# Mutating a Minibinder Against Cysteine-Rich VLP

The target, Cysteine-rich VLP from Desulfovibrionaceae: MSERKRNPQQSIRAHCLWCMGGSSQLVRECLDENCSLFQLRGPNSDEAERVCIRAIRRYCLACTVGDRQAIRACPEKECVLRPYRFGVHPRTIKRRKKRQIEKSHLMLPGM

The starting minibinder, 75 residues long: QRQIYNFTIPFSKKTNLRFHLDVERDNDGNRYILIRIKVIKNGRIIRRIPMIFYGYISVKEAIKKSLEFIIARLQ

The site combined nonpolar target residues, including Trp18, Cys63, Val65, Ala70 and Pro75, with the acidic Asp32 and Glu76. The binder laid its fourth strand along this surface, with backbone hydrogen bonds from Arg48 to target Cys19 and from Ile52 to target Cys63. Binder Arg47 and Arg73 formed salt bridges with target Asp32, and binder Arg36 formed one with target Glu76.

Every structure and outcome here reflects how a predictive model saw the interface, and none was measured in a laboratory. Each design was made from, and compared with, the best one so far, called the parent. All mutations were in the binder.

## Design 1: P50W and R73I

Binder Pro50 had rested against target Trp18 and Cys63, while Arg73, on the binder's helix, had reached target Asp32 and Asn34. With tryptophan and isoleucine in their places, the design scored far below the parent. No reliable complex emerged, so crowding at position 50 and the loss of a salt bridge remained only possible causes.

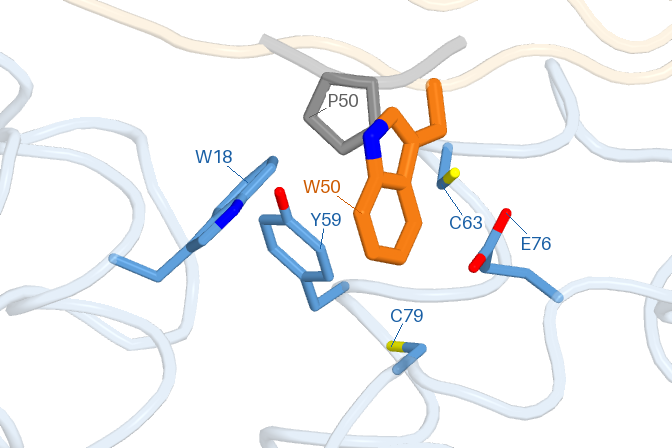
P50W among target Trp18, Tyr59, Cys63 and Glu76, with the old side chain gray, the new one orange and target residues blue. The close-ups each come from a single predicted structure, whose polar contacts are dashed; the description keeps to bonds found in a majority of the models.

## Design 2: Y32F and Y54R

Two binder tyrosines were replaced: Tyr32 on the third strand, which had touched target Pro75, and Tyr54 on the fourth, which had touched target Ala70. The predicted effect was positive, and this design became the parent. Phe32 covered target Ala70, Ala73 and Pro75, while Arg54 lay along target Gln69 and Ala70 and formed a salt bridge with Asp67. Either shedding a hydroxyl beside a nonpolar patch or adding a charge pair could have supplied the gain.

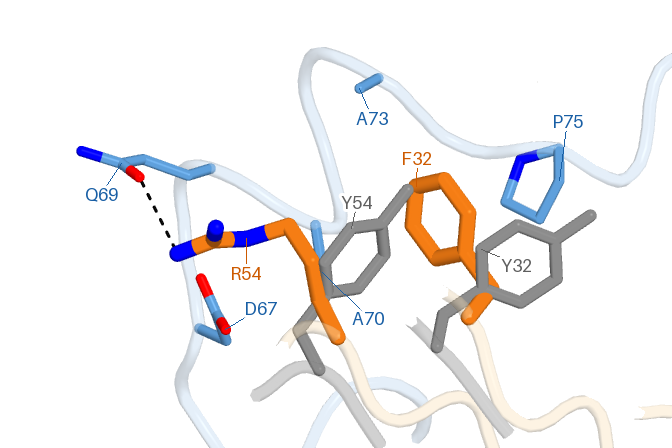
Y54R and Y32F with target Asp67, Gln69, Ala70, Ala73 and Pro75.

## Design 3: P50A and F53Y

Alanine replaced binder Pro50, which by now met target Tyr59 as well as Trp18 and Cys63, and tyrosine replaced Phe53, a neighbor of target Val65. The result was a far poorer predicted binder and could not be placed with confidence. Alanine may have covered too little surface, or the added hydroxyl may have suited the valine poorly.

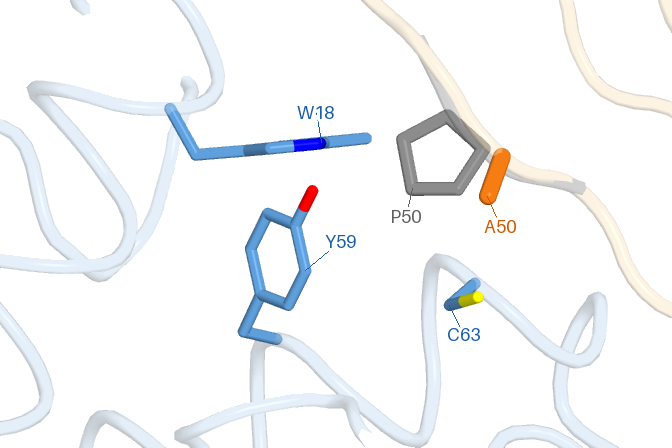
P50A beside target Trp18, Tyr59 and Cys63.

## Design 4: N27D

Binder Asn27, a loop residue with no persistent target contact, became aspartate. This design scored above the parent and was carried forward. Asp27 also stayed clear of the target, and small shifts elsewhere did not explain the gain. A long-range electrostatic effect was conceivable, since both proteins were rich in basic residues.

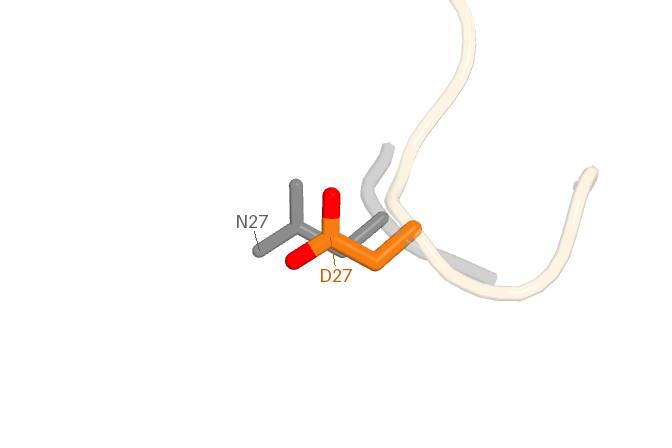
N27D, with no target residue near enough to be drawn.

## Design 5: F32Y and P50R

Binder Phe32, over target Ala70, Ala73 and Pro75, reverted to tyrosine, and Pro50, against target Trp18 and Cys63, became arginine. The design scored about level with the parent, which was retained. Arg50 kept the proline's partners, reached target Cys79 and formed a salt bridge with Glu76, whereas Tyr32 lost both alanines. A gain and a loss may have canceled.

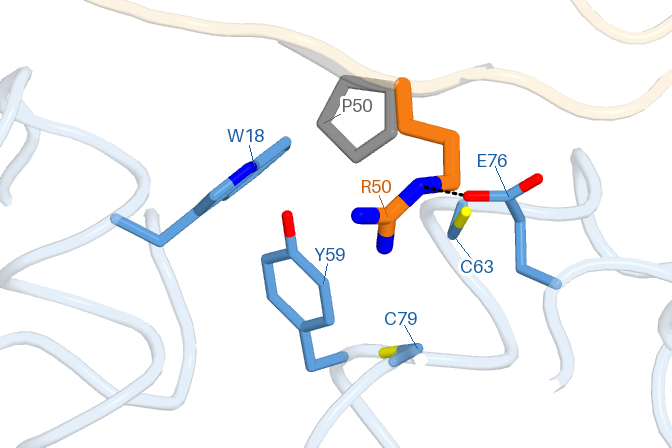
P50R among target Trp18, Cys63, Glu76 and Cys79.

## Design 6: L17D and I52Y

Aspartate replaced binder Leu17, a second-strand residue without a regular target partner. Tyrosine replaced Ile52, which had nestled against target Cys63, Thr64 and Pro75. Together they were expected to hurt greatly. No dependable binding mode was found; the ring may have been too large, or the new charge may have disturbed the binder's fold.

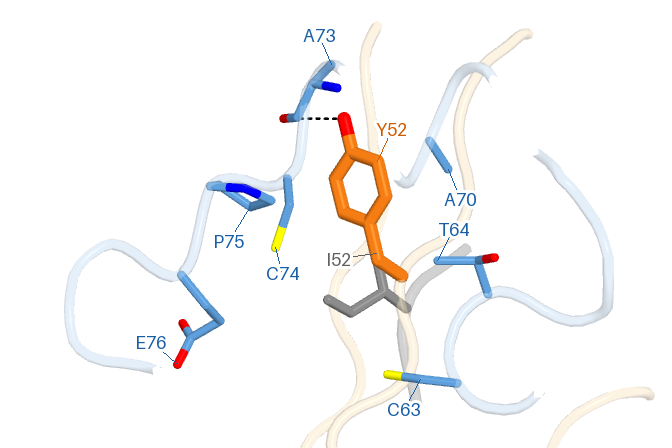
I52Y beside target Cys63, Thr64, Pro75 and Glu76.

## Design 7: I52Y and E68D

The same mutation at Ile52, facing target Cys63, Thr64 and Pro75, was paired with a shortening of binder Glu68, a helix residue off the interface. By the score, this design was far inferior to the parent. Its placement was again uncertain, and the mildness of the second mutation strengthened the suspicion that tyrosine did not fit at position 52.

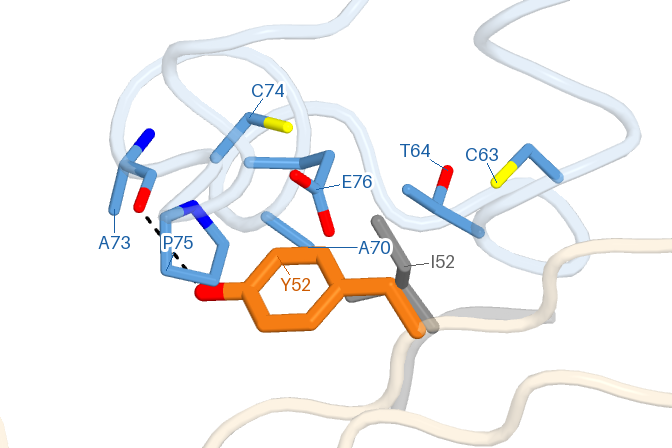
I52Y with target Cys63, Thr64, Ala70, Ala73 and Pro75.

## Design 8: D22E and L34S

Binder Asp22, on the second strand and without lasting target contact, became glutamate. Leu34, on the third strand against target Pro75 and Glu76, became serine. The predicted effect was roughly neutral, so the parent stayed. Ser34 hydrogen-bonded to target Glu76, suggesting that a polar interaction could stand in for the leucine's packing.

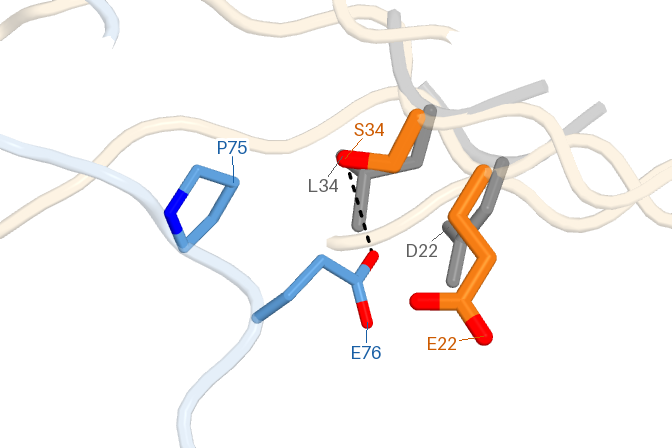
L34S and D22E, shown with target Pro75 and Glu76.

## Design 9: I52S

Serine replaced binder Ile52 at its seat against target Cys63, Thr64 and Pro75. This single mutation made a much poorer predicted binder, with no trustworthy complex. Serine could in principle have kept the backbone hydrogen bond, so the loss probably reflected the missing hydrophobic side chain.

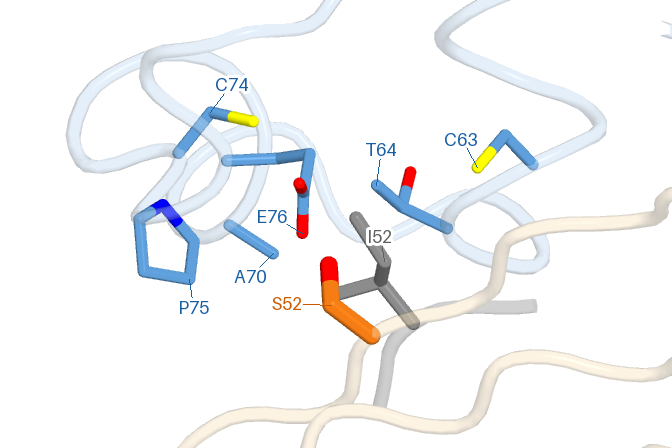
I52S beside target Cys63, Thr64, Pro75 and Glu76.

## Design 10: I46W and R54W

Tryptophan entered at two fourth-strand positions: Ile46, which had only grazed target Met20 and Leu26, and Arg54, which had engaged target Asp67, Gln69 and Ala70. The predicted effect was strongly negative. Contacts could not be assigned reliably, but tryptophan could not have preserved the salt bridge to Asp67, and its bulk may have interfered at either position.

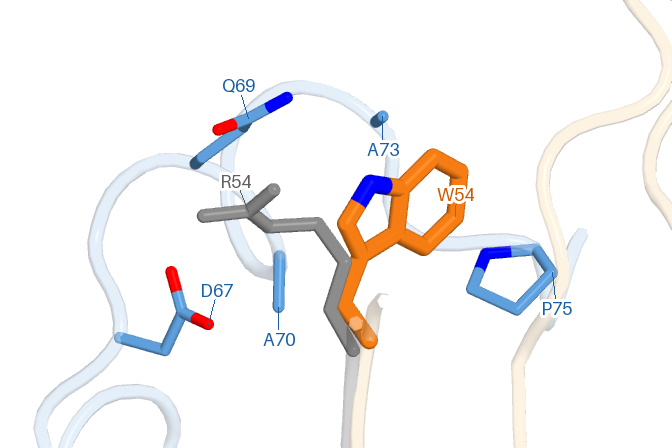
R54W near target Asp67, Gln69 and Ala70.

## Design 11: N30R and R47I

Binder Asn30, on the third strand at the fringe of target Ala73, became arginine. Arg47, which had touched target Cys19 and paired with Asp32, became isoleucine. The design scored far below the parent and lacked a well-defined placement. Removal of the salt bridge was a plausible cause, though the new arginine could also have contributed.

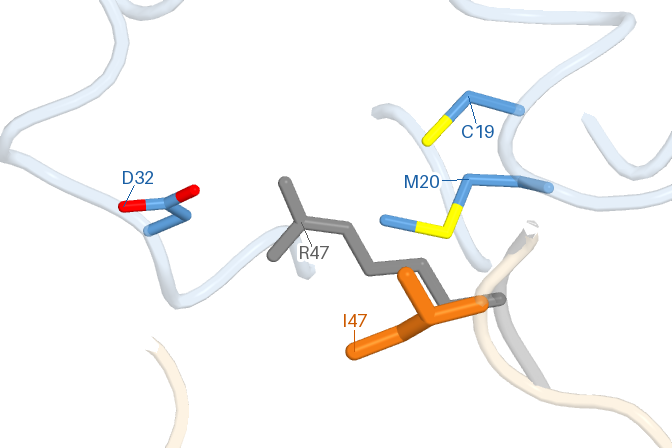
R47I laid onto the parent's pose, beside target Cys19, Met20 and Asp32.

## Design 12: R48Y and R73L

Tyrosine replaced binder Arg48, which had hydrogen-bonded to the target backbone at Trp18 and Cys19. Leucine replaced Arg73, the partner of target Asp32 and the Asn34 backbone. The pair was expected to hurt severely, and the modeled complex was unreliable. Neither replacement could reproduce arginine's charge or its array of hydrogen-bond donors, but their effects could not be separated.

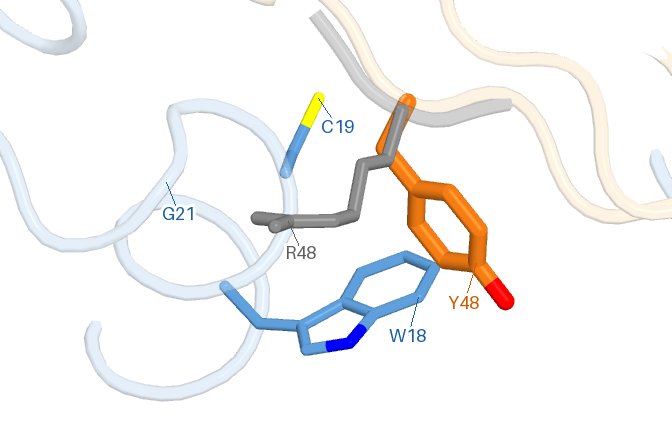
R48Y laid onto the parent's pose, beside target Trp18, Cys19 and Gly21.

## Design 13: I46T and I52V

Two binder isoleucines were made smaller: Ile46, in marginal contact with target Met20 and Leu26, and Ile52, against target Cys63, Thr64 and Pro75. The design was far inferior by the score and gave no credible arrangement. Even one lost carbon may have mattered at position 52, although a cost from the polar Thr46 could not be excluded.

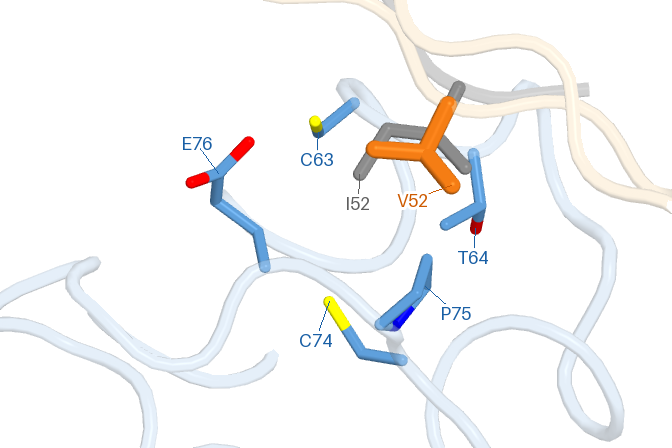
I52V beside target Cys63, Thr64 and Pro75.

## Design 14: P50R and M51F

Arginine replaced binder Pro50 beside target Trp18 and Cys63, and phenylalanine replaced Met51, which had brushed target Ala62, Cys63 and Val65. This was a far poorer predicted binder than the parent. Arg50 paired with target Glu76 and Phe51 remained peripheral, but binder Phe32 lost target Ala70 and Ala73. Since P50R had been tolerated in Design 5, the rigid ring at position 51, alone or in combination, may have shifted the fit.

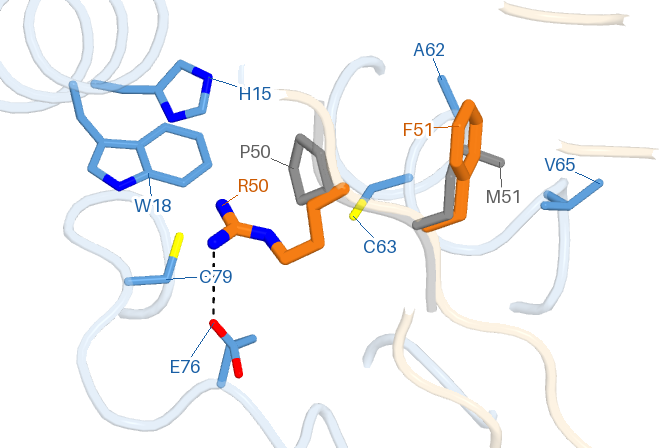
P50R and M51F with target Trp18, Ala62, Cys63, Val65 and Glu76.

## Design 15: F32Y and R47K

Binder Phe32, over target Ala70, Ala73 and Pro75, became tyrosine, and Arg47, beside target Cys19 and Asp32, became lysine. The predicted effect was large and negative. Lys47 kept both partners and the salt bridge, while Tyr32 retained only Pro75. The tyrosine may have carried a cost that Arg50 had offset in Design 5, but the contacts did not explain the size of the drop.

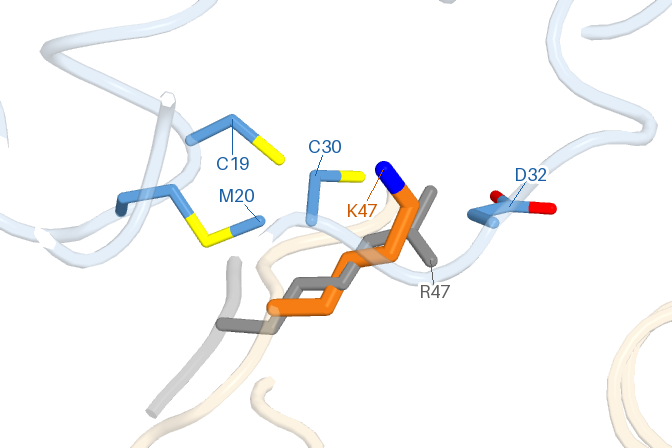
R47K beside target Cys19, Met20, Cys30 and Asp32.

## Design 16: L34S and I49Q

Serine replaced binder Leu34 next to target Pro75 and Glu76, and glutamine replaced Ile49, a fourth-strand residue with no consistent target contact. Superior by the score, this design became the parent. Ser34 hydrogen-bonded to target Glu76, which binder Ile52 now also touched. Gln49 skimmed target Tyr59, and binder Pro50 regained its contact with that ring. The neutral result of Design 8 hinted that Gln49 mattered, although neither mutation was tested alone.

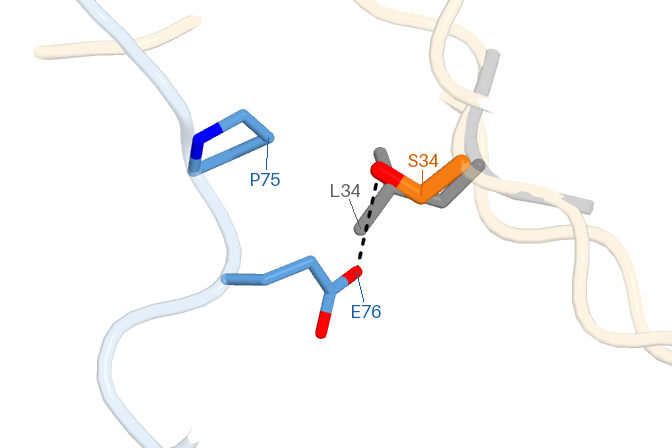
L34S beside target Pro75 and Glu76.

## Design 17: F32I and Q49Y

Isoleucine took the place of binder Phe32 on target Ala70, Ala73 and Pro75, and tyrosine that of Gln49 at the edge of target Tyr59. The design scored far below the parent, with its position on the target unresolved. A branched side chain may have covered the patch less well than a flat ring, or Tyr49 may have crowded its surroundings.

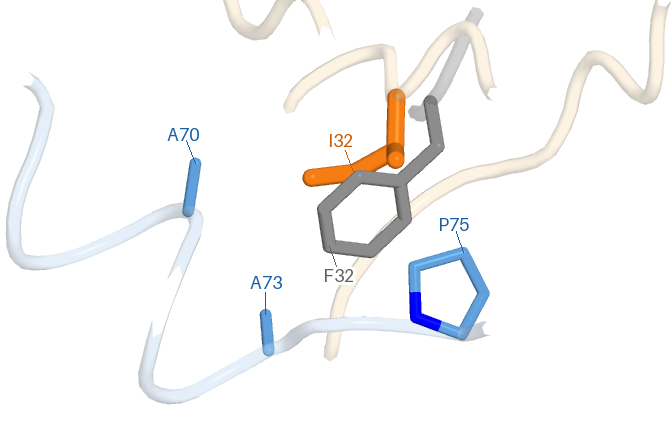
F32I beside target Ala70, Ala73 and Pro75.

## Design 18: F32Y and P50R

The mutations of Design 5 recurred in the current parent, where Phe32 met target Ala70, Ala73 and Pro75, and Pro50 met target Trp18, Tyr59 and Cys63. This time they were expected to hurt. Tyr32 again lost the alanines, and Arg50 reached target Trp18, Glu76 and Cys79 without a salt bridge. Binder Ile52 lost its packing against target Cys63 and Thr64, and Arg54 its salt bridge to target Asp67. Ser34 may have changed how the arginine could approach Glu76, leaving the tyrosine's cost uncompensated.

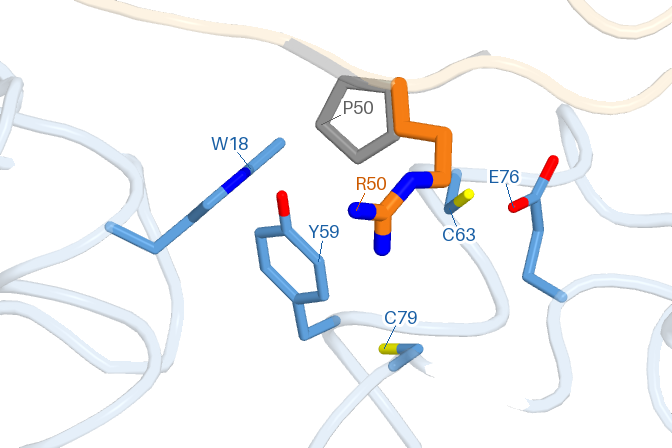
P50R with target Trp18, Tyr59, Cys63, Glu76 and Cys79.

## The final design: N27D, Y32F, L34S, I49Q and Y54R

Design 16 was the best overall, a far better predicted binder than the starting design, with a confidently modeled interface.

Its sequence: QRQIYNFTIPFSKKTNLRFHLDVERDDDGNRFISIRIKVIKNGRIIRRQPMIFRGYISVKEAIKKSLEFIIARLQ

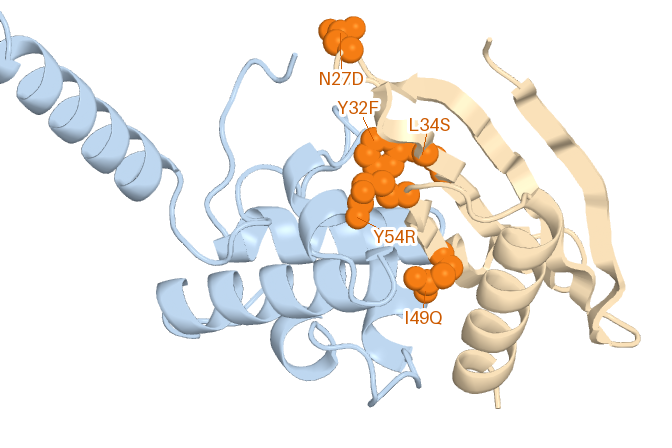
The whole final complex, with the target pale blue, the binder pale orange and side chains that differ from the start as orange spheres.

## What the target wanted from a binder

The predictions favored a strand held by backbone hydrogen bonds from binder positions 48 and 52 to target Cys19 and Cys63, supported by closely fitted nonpolar side chains. Binder Ile52 had the clearest evidence, since serine alone was very costly and designs bearing tyrosine or valine also fell far behind. Pro50 against target Trp18, Phe53 against target Val65, and Phe32 across target Ala70, Ala73 and Pro75 extended the nonpolar surface.

Around it, the favored design met target acids with binder arginines: Arg47 and Arg73 at Asp32, Arg54 at Asp67, and Arg36 at Glu76. Binder position 34 accepted a small hydrogen-bonding residue, glutamine at 49 accompanied a gain, and aspartate at 27 helped without steady contact.

The predictions disfavored designs that replaced interface arginines, resized Ile52 or introduced aromatic bulk along the fourth strand, and no design that gave up Phe32 improved on its parent. Most of these mutations came in pairs, so the overall pattern was firmer than the verdict on any one of them.